# Fitting a nanobody to a helical patch on an RNA-binding protein

The target, an RNA-binding protein from Actinomycetes, presents exposed leucines on helices, bordered by lysines and other polar residues. A binder must cover the oily surface without stranding polar groups away from water.

Target sequence: MVSRLVSDRGWNESVTSARVFAQWARLVGEDVAEHAQPVALKDGELTVRASSTAWATQLRLLQGKLLHKIAAGVGNGVVKRMRIQGPTAPSWRKGPRHVPGRGPRDTYG

Starting nanobody: QVQLVESGGGLVQAGGSLRLSCAASGITLSDYTVGWYRQAPGKERELVAGIDDDGSYIYYADSVKGRFTISRDNAKNTVYLQMNSLKPEDTAVYYCAAWTYDDGFTQYWGQGTQVTVSS

Structure prediction before any mutation:
């Protein structure tokens, strides 16, 4: 398991890369951290997963501001660009698909 | 006082075109990300197009890509949505929204303009 983990943040031993994951909420603020989590950082590209498609879309349009905040916290050159993904396909539900969560309905706004 | 005022809606035949405008007062739109949302009766509100504050990132929903074009005119403090090849399913109230992220998430909404596309 250990040496076969793909894209495991902890196995790269990059102190600077690990700070992005460990300090996420401080870097991007609680508003963003509640709706988006970092998944991987490779070749300067930070992949982030949003909790809903609506949040992913709004956050993609805020990429410049997010990148600026990250650079202010961990330094320039660590995260050069972002890729924001929506929730995993095709909707992760804790039960039958037809029981919509209040969260996704809240973002229909 | 911040206001976003949409205009340019109306009734149009399928295949036709409309241009929506979103004029802002009380804020400088070039500091904001701006988006056009729509909501049809009985449907969810959806973001159909968005443009960030410096124009580097533009978003279109799959249902409108290739037909709708968002643009901004910072000198007029206005954002536009050019809607071509309109279909009956584009019928909705269209809203302009402006949002930014500095010390937290800030968002303003317009009151909406009706677009009706007839067969």
């Amino acid at each position: 398991m250990v040496s076969r983990l793909v894209s495991d943040r902890g196995w790269n031993e990059s102190v600077t890369s690990a700070r992005v994951f460990a300090q996420w909420a401080r870097l991007v603020g609680e508003d963003v951290a509640e709706h988006a989590q970092p998944v991987a950082l490779k070749d300067g590209e930070l992949t982030v997963r949003a909790s809903s498609t609506a949040w992913a879309t709004q956050l993609r349009l805020l990429q410049g501001k997010l990148l600026h905040k990250i650079a202010a916290g961990v330094g320039n050159g660590v995260v050069k660009r972002m890729r924001i993904q929506g929730p995993t396909a095709p909707s992760w539900r804790k039960g039958p698909r037809h029981v919509p969560g209040r969260g996704p309905r809240d973002t229909y706004g | 006082q911040v206001q976003l005022v949409e205009s340019g809606g109306g009734l149009v035949q399928a295949g036709g075109s409309l241009r929506l405008s979103c004029a802002a007062s009380g804020i400088t739109l070039s500091d904001y990300t701006v988006g056009w949302y729509r909501q049809a009766p009985g449907k969810e509100r959806e973001l159909v197009a968005g443009i960030d504050d410096d124009g580097s990132y533009i978003y279109y929903a799959d249902s409108v890509k290739g037909r709708f074009t968002i643009s901004r005119d910072n000198a007029k403090n206005t954002v536009y949505l050019q809607m071509n090849s309109l279909k009956p399913e584009d019928t909705a109230v269209y809203y302009c929204a402006a949002w930014t992220y500095d010390d937290g998430f800030t968002q303003y909404w317009g009151q909406g303009t009706q677009v009706t596309v007839s067969s």

All structures and binding outcomes here are computed, not measured. Numbering is sequential along each chain rather than following an antibody scheme.

Initially, the binder's CDR1 and CDR2 loops gather around target L61, while CDR3 covers target L62 and its neighbours. Each candidate modifies the working design, the best so far, and its changes are kept only where stated.

## T33->V/D52->N

Problem: Binder T33 in CDR1 rests on target L61, which binder D52 in CDR2 grazes. Is the predicted effect of T33->V/D52->N on affinity enhancing, neutral or detrimental?

Solution: Enhancing, and both changes are kept. V33 reaches target L61 and L62. Target K65 gains a hydrogen bond to the backbone of binder D31 but loses its salt bridge to binder D102. Reduced polarity beside the leucines probably helps, though neither change is isolated.

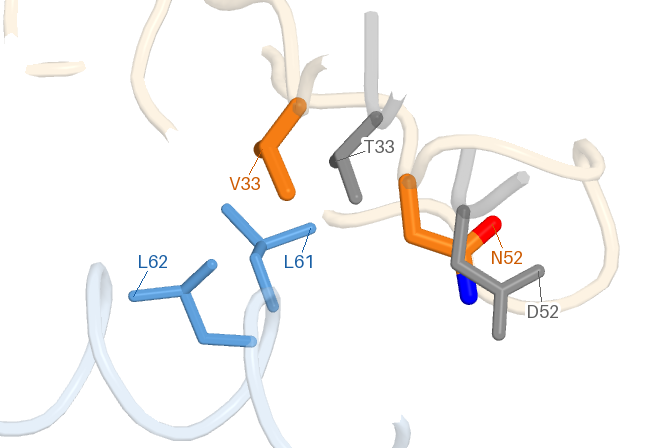
T33->V/D52->N beside target L61 and L62, with old side chains gray, new ones orange and target residues blue. These views use one predicted model apiece and draw its polar contacts as dashes; a bond that most other predictions lack is treated as absent in the text.

## Y101->L

Problem: Binder Y101 in CDR3 hydrogen-bonds to the backbone of target V28 and G29 and contacts V28, V32, L62, L66 and K69. Is the Y101->L variant a poorer binder?

Solution: No, it is predicted to be far better, and becomes the working design. L101 gives up those hydrogen bonds and lies against target V32, K65, L66 and K69. A compact aliphatic group apparently suits these hydrophobic residues and lysine stems better than a phenol.

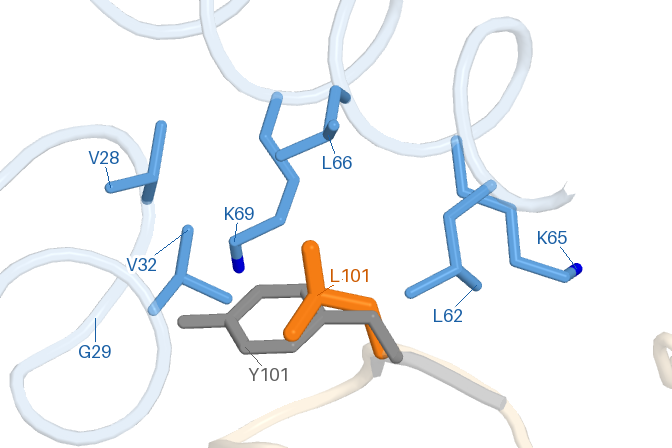
Y101->L among target V28, V32, K65, L66 and K69.

## G50->K/Y57->L/Y59->I

Problem: In CDR2, binder G50 grazes target L61, Y57 contacts target R60 and L61, and Y59 covers target T57 and L61. Does G50->K/Y57->L/Y59->I make a better or worse binder?

Solution: A far worse one in the prediction, with no reliable pose. Lysine may not fit where glycine sits, but the changes cannot be separated.

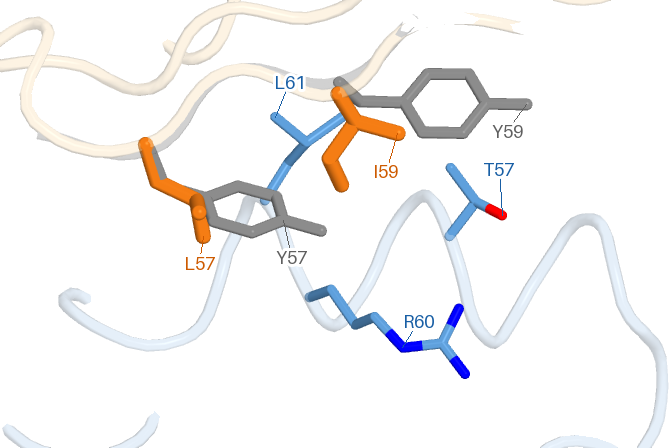
Y57->L/Y59->I overlaid on the earlier pose, near target T57, R60 and L61.

## Y57->W/L101->Q

Problem: Binder Y57 touches target R60 and L61; binder L101 touches target V32, K65, L66 and K69. Is binding lost with Y57->W/L101->Q?

Solution: Yes, predicted binding declines. W57 retains only target L61. Q101 hydrogen-bonds to the target V28 backbone, which may not repay burying an amide among hydrophobic residues. Either change could contribute.

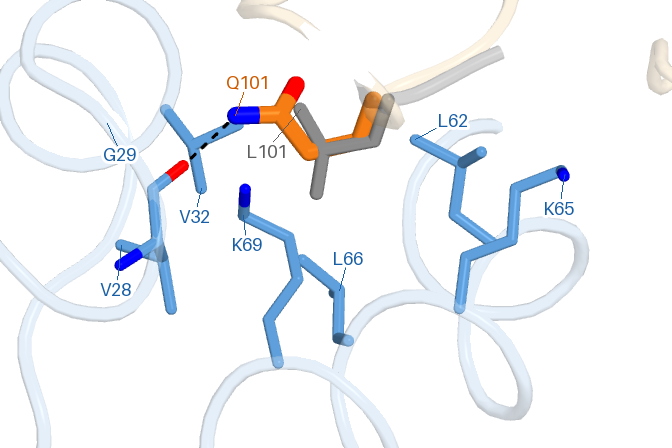
L101->Q among target V28, V32, L62, L66 and K69.

## Y57->L/W99->F/Q107->M

Problem: Binder Y57 meets target R60 and L61. In CDR3, W99 covers target Q58, L61 and L62, and binder Q107 skims target Q58. Is Y57->L/W99->F/Q107->M enhancing, neutral or detrimental?

Solution: Enhancing for modelled affinity, and all are kept. L57 now meets target Q63, F99 retains target Q58 and L62, and M107 stays peripheral. Smaller side chains may settle more easily against the helix, but no single change earns the credit.

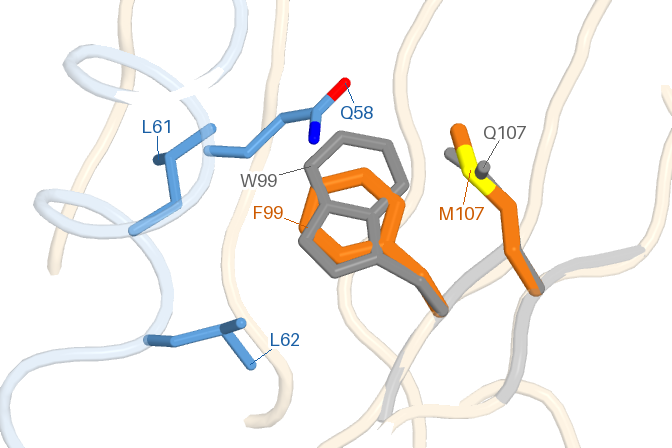
W99->F/Q107->M near target Q58, L61 and L62, with the old binder overlaid on the new pose.

## N52->L/D53->N/F99->W

Problem: Binder N52 now touches target L61, D53 forms a salt bridge with target K65, and F99 contacts target Q58 and L62. Is N52->L/D53->N/F99->W a poorer binder?

Solution: Yes, far poorer by prediction, and its placement is uncertain. Earlier designs accommodate W99, so suspicion falls on the removed charge or on L52.

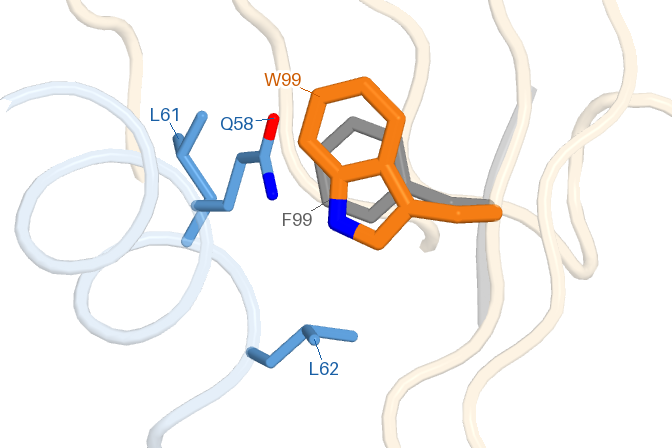
F99->W overlaid on the earlier pose, near target Q58, L61 and L62.

## Y59->W/L101->I/F105->L

Problem: Binder Y59 covers target T57 and L61, L101 nestles between target V32 and L66, and F105 in CDR3 contacts target D31, W55 and L62. Does Y59->W/L101->I/F105->L make a better or worse binder?

Solution: Neither; predicted binding stays comparable, and the working design stands. I101 preserves leucine's contacts and adds a backbone hydrogen bond to target K69. This may offset W59 losing target L61 and L105 losing target L62.

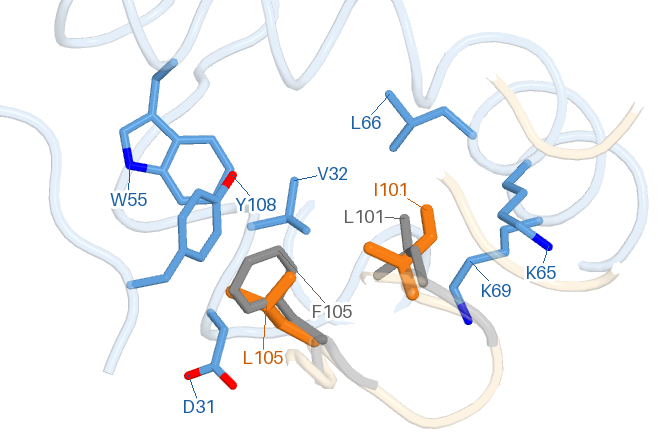
L101->I/F105->L near target D31, V32, W55 and K69.

## N52->D/L101->G

Problem: Binder N52 leans on target L61, and L101 on target V32, L62, K65, L66 and K69. Is binding lost with N52->D/L101->G?

Solution: Yes, computed binding falls sharply, leaving no dependable pose. Glycine probably leaves leucine's niche empty, although the restored charge at 52 may also matter.

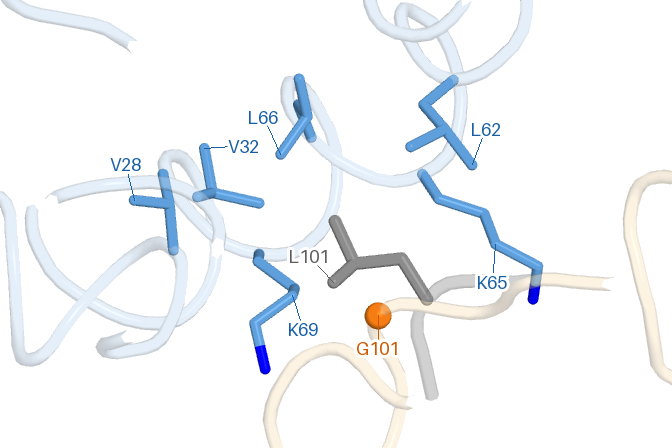
L101->G among target V32, L62, L66 and K69.

## D31->W/V33->G/G50->K

Problem: Binder D31 in CDR1 brushes target K65, V33 covers target L61 and L62, and G50 lies near target L61. How would you classify D31->W/V33->G/G50->K?

Solution: Strongly detrimental to predicted affinity, with no trustworthy structure. Lost valine packing or crowding by the larger residues could each explain it.

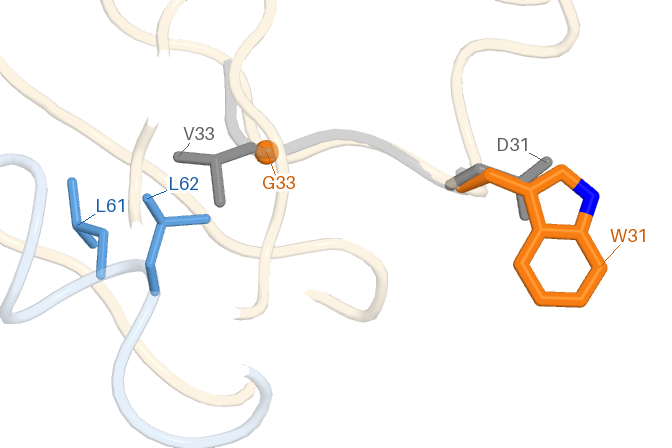
D31->W/V33->G overlaid on the earlier pose, beside target L61 and L62.

## F99->V/T100->V/L101->F

Problem: Binder F99 contacts target Q58 and L62, T100 skims target L62 and K65, and L101 sits between target V32 and L66. Is F99->V/T100->V/L101->F a poorer binder?

Solution: Yes, it is expected to be much poorer, and no clear pose emerges. A ring at 101 may fit badly, echoing tyrosine, while valine may be too short at 99.

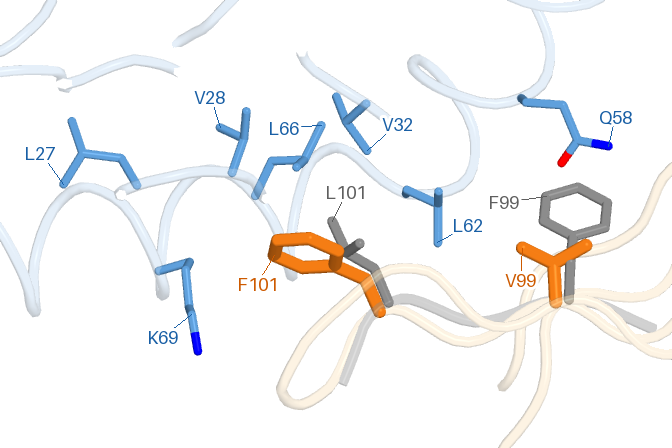
F99->V/L101->F near target V32, Q58, L62 and L66.

## D53->T/G104->D/F105->T

Problem: Binder D53 pairs with target K65, G104 has no steady partner, and F105 touches target D31, W55 and L62. Is the binder better or worse with D53->T/G104->D/F105->T?

Solution: Far worse as modelled, without a settled pose. Removing both a salt bridge and aromatic packing is a plausible cause.

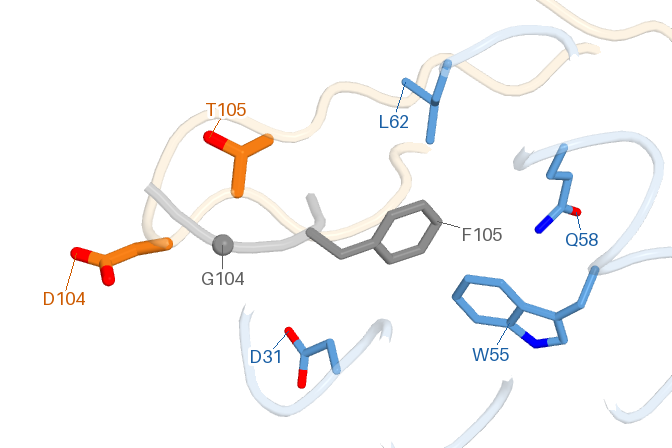
G104->D/F105->T overlaid on the earlier pose, near target D31, W55 and L62.

## V33->F

Problem: Binder V33 rests against target L61 and L62. Is binding lost with V33->F?

Solution: Yes, predicted binding drops steeply. F33 additionally reaches target K65, but binder Y59 loses target L61, and binder D102 loses its backbone hydrogen bond to target K69. The ring seems to wedge neighbouring contacts apart.

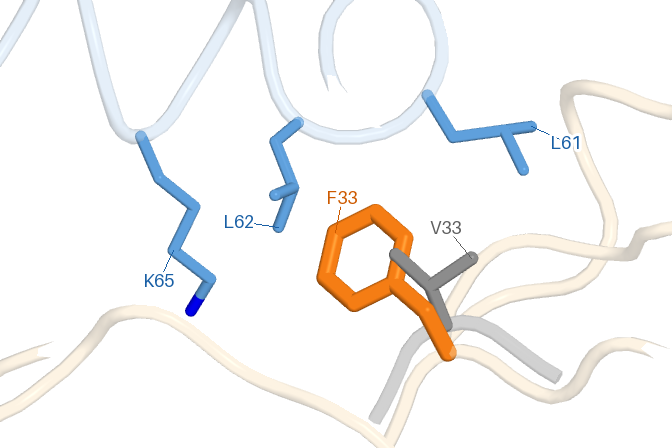
V33->F beside target L61, L62 and K65.

## I51->P

Problem: Binder I51 in CDR2 makes only glancing contact with target L61. Is I51->P enhancing, neutral or detrimental?

Solution: Severely detrimental in the prediction, with no credible pose. So slight a contact cannot explain this; proline probably distorts the backbone supporting CDR2.

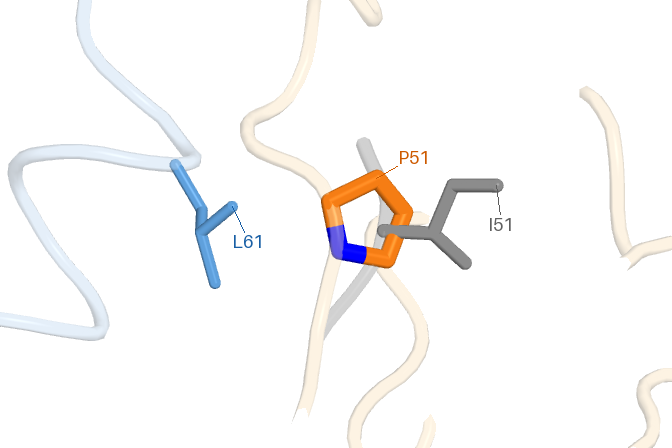
I51->P overlaid on the earlier pose, near target L61.

## G50->R/T100->S/F105->Y

Problem: Binder G50 grazes target L61, T100 brushes target L62 and K65, and F105 meets target D31, W55 and L62. Is G50->R/T100->S/F105->Y a poorer binder?

Solution: Yes, far poorer as computed, and it cannot be placed reliably. Both K50 candidates fare similarly, suggesting that long cationic residues fit badly here, though none is tested alone.

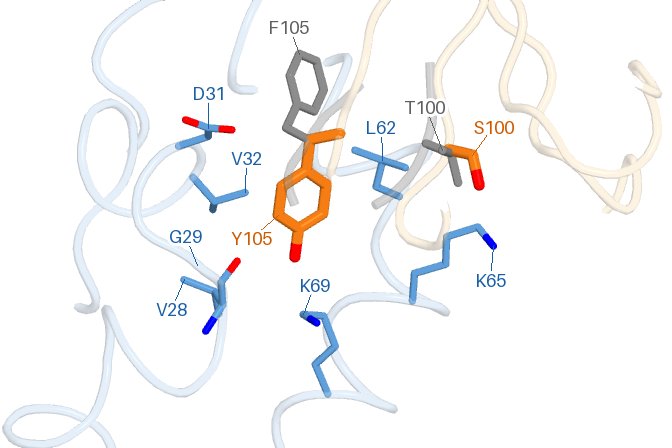
T100->S/F105->Y overlaid on the earlier pose, near target D31, L62 and K65.

## F105->G

Problem: Binder F105 lies across target D31, W55 and L62. Does F105->G make a better or worse binder?

Solution: A much worse one, by prediction. G105 merely skims target D31, the pose shifts, and binder F99 trades target Q58 for W55. The missing ring likely helps hold CDR3 in position.

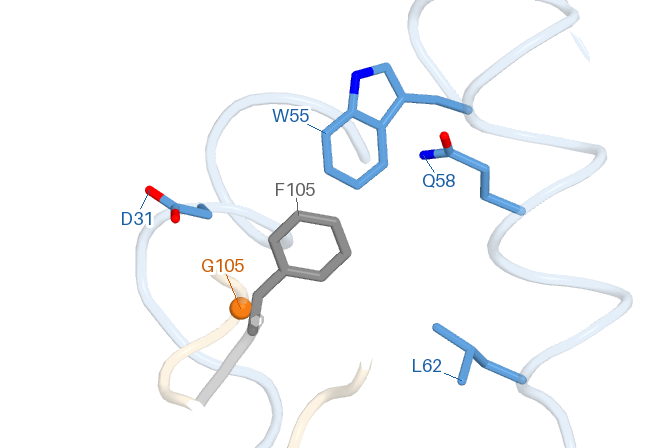
F105->G beside target D31, W55, Q58 and L62.

## D31->N/F99->H

Problem: Binder D31 lightly touches target K65, and F99 covers target Q58 and L62. Is binding lost with D31->N/F99->H?

Solution: Yes, modelled binding declines greatly, despite hydrogen bonds from the N31 backbone to target K65 and from H99 to target Q58. Binder D102 loses its bond to target K69. Burying polar histidine against target L62 may cost more than the new bonds return.

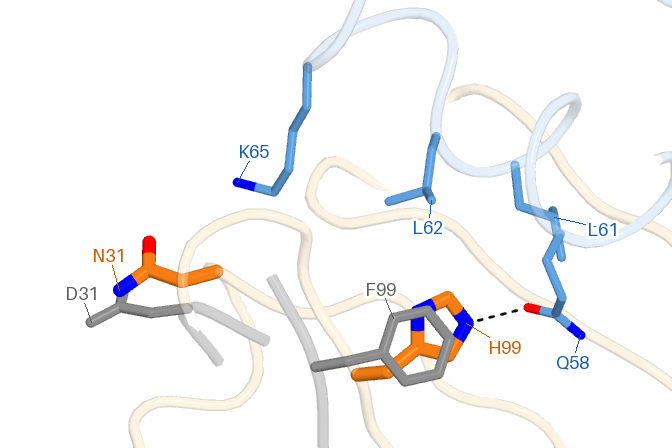
D31->N/F99->H near target Q58, L62 and K65.

## Y59->H/T100->V/F105->L

Problem: Binder Y59 contacts target T57 and L61, T100 grazes target L62 and K65, and F105 covers target D31, W55 and L62. How would you classify Y59->H/T100->V/F105->L?

Solution: Strongly detrimental to predicted affinity. H59 loses target L61 and L105 loses target L62. The neutral Y59->W/L101->I/F105->L candidate shares those losses, so they do not explain the result. H59, V100 or the absence of I101 may be responsible.

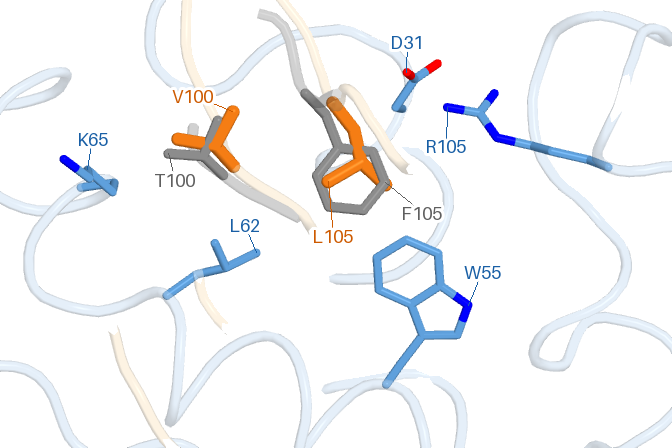
T100->V/F105->L near target D31, W55, L62 and K65, with the old binder overlaid on the new pose.

## What this target wants

The best design carries T33->V/D52->N/Y57->L/W99->F/Y101->L/Q107->M. It is predicted to bind far better than the start, with a confidently modelled interface.

Final sequence: QVQLVESGGGLVQAGGSLRLSCAASGITLSDYVVGWYRQAPGKERELVAGINDDGSLIYYADSVKGRFTISRDNAKNTVYLQMNSLKPEDTAVYYCAAFTLDDGFTMYWGQGTQVTVSS

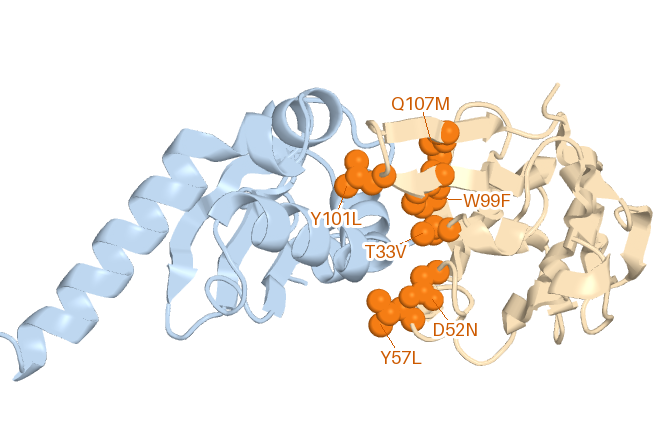
The final complex, with the target pale blue, the binder pale orange and changed side chains as orange spheres.

The predictions favor closely sized hydrophobic side chains. The clearest case is binder 101, where leucine, or perhaps isoleucine, fits between target V32 and L66. Binder V33, Y59, F99 and F105 cover the surface around target L61 and L62.

They also favor designs that retain the surrounding polar contacts: binder framework Y37 with target Q58, binder D53 with target K65, and the binder D102 backbone with target K69.

Single changes argue against phenylalanine at binder 33, proline at 51, tyrosine at 101 and glycine at 105. Combined changes suggest, less firmly, avoiding long cationic residues at 50, loss of the acid at 53, and polar residues at 99 or 101, even when they add hydrogen bonds.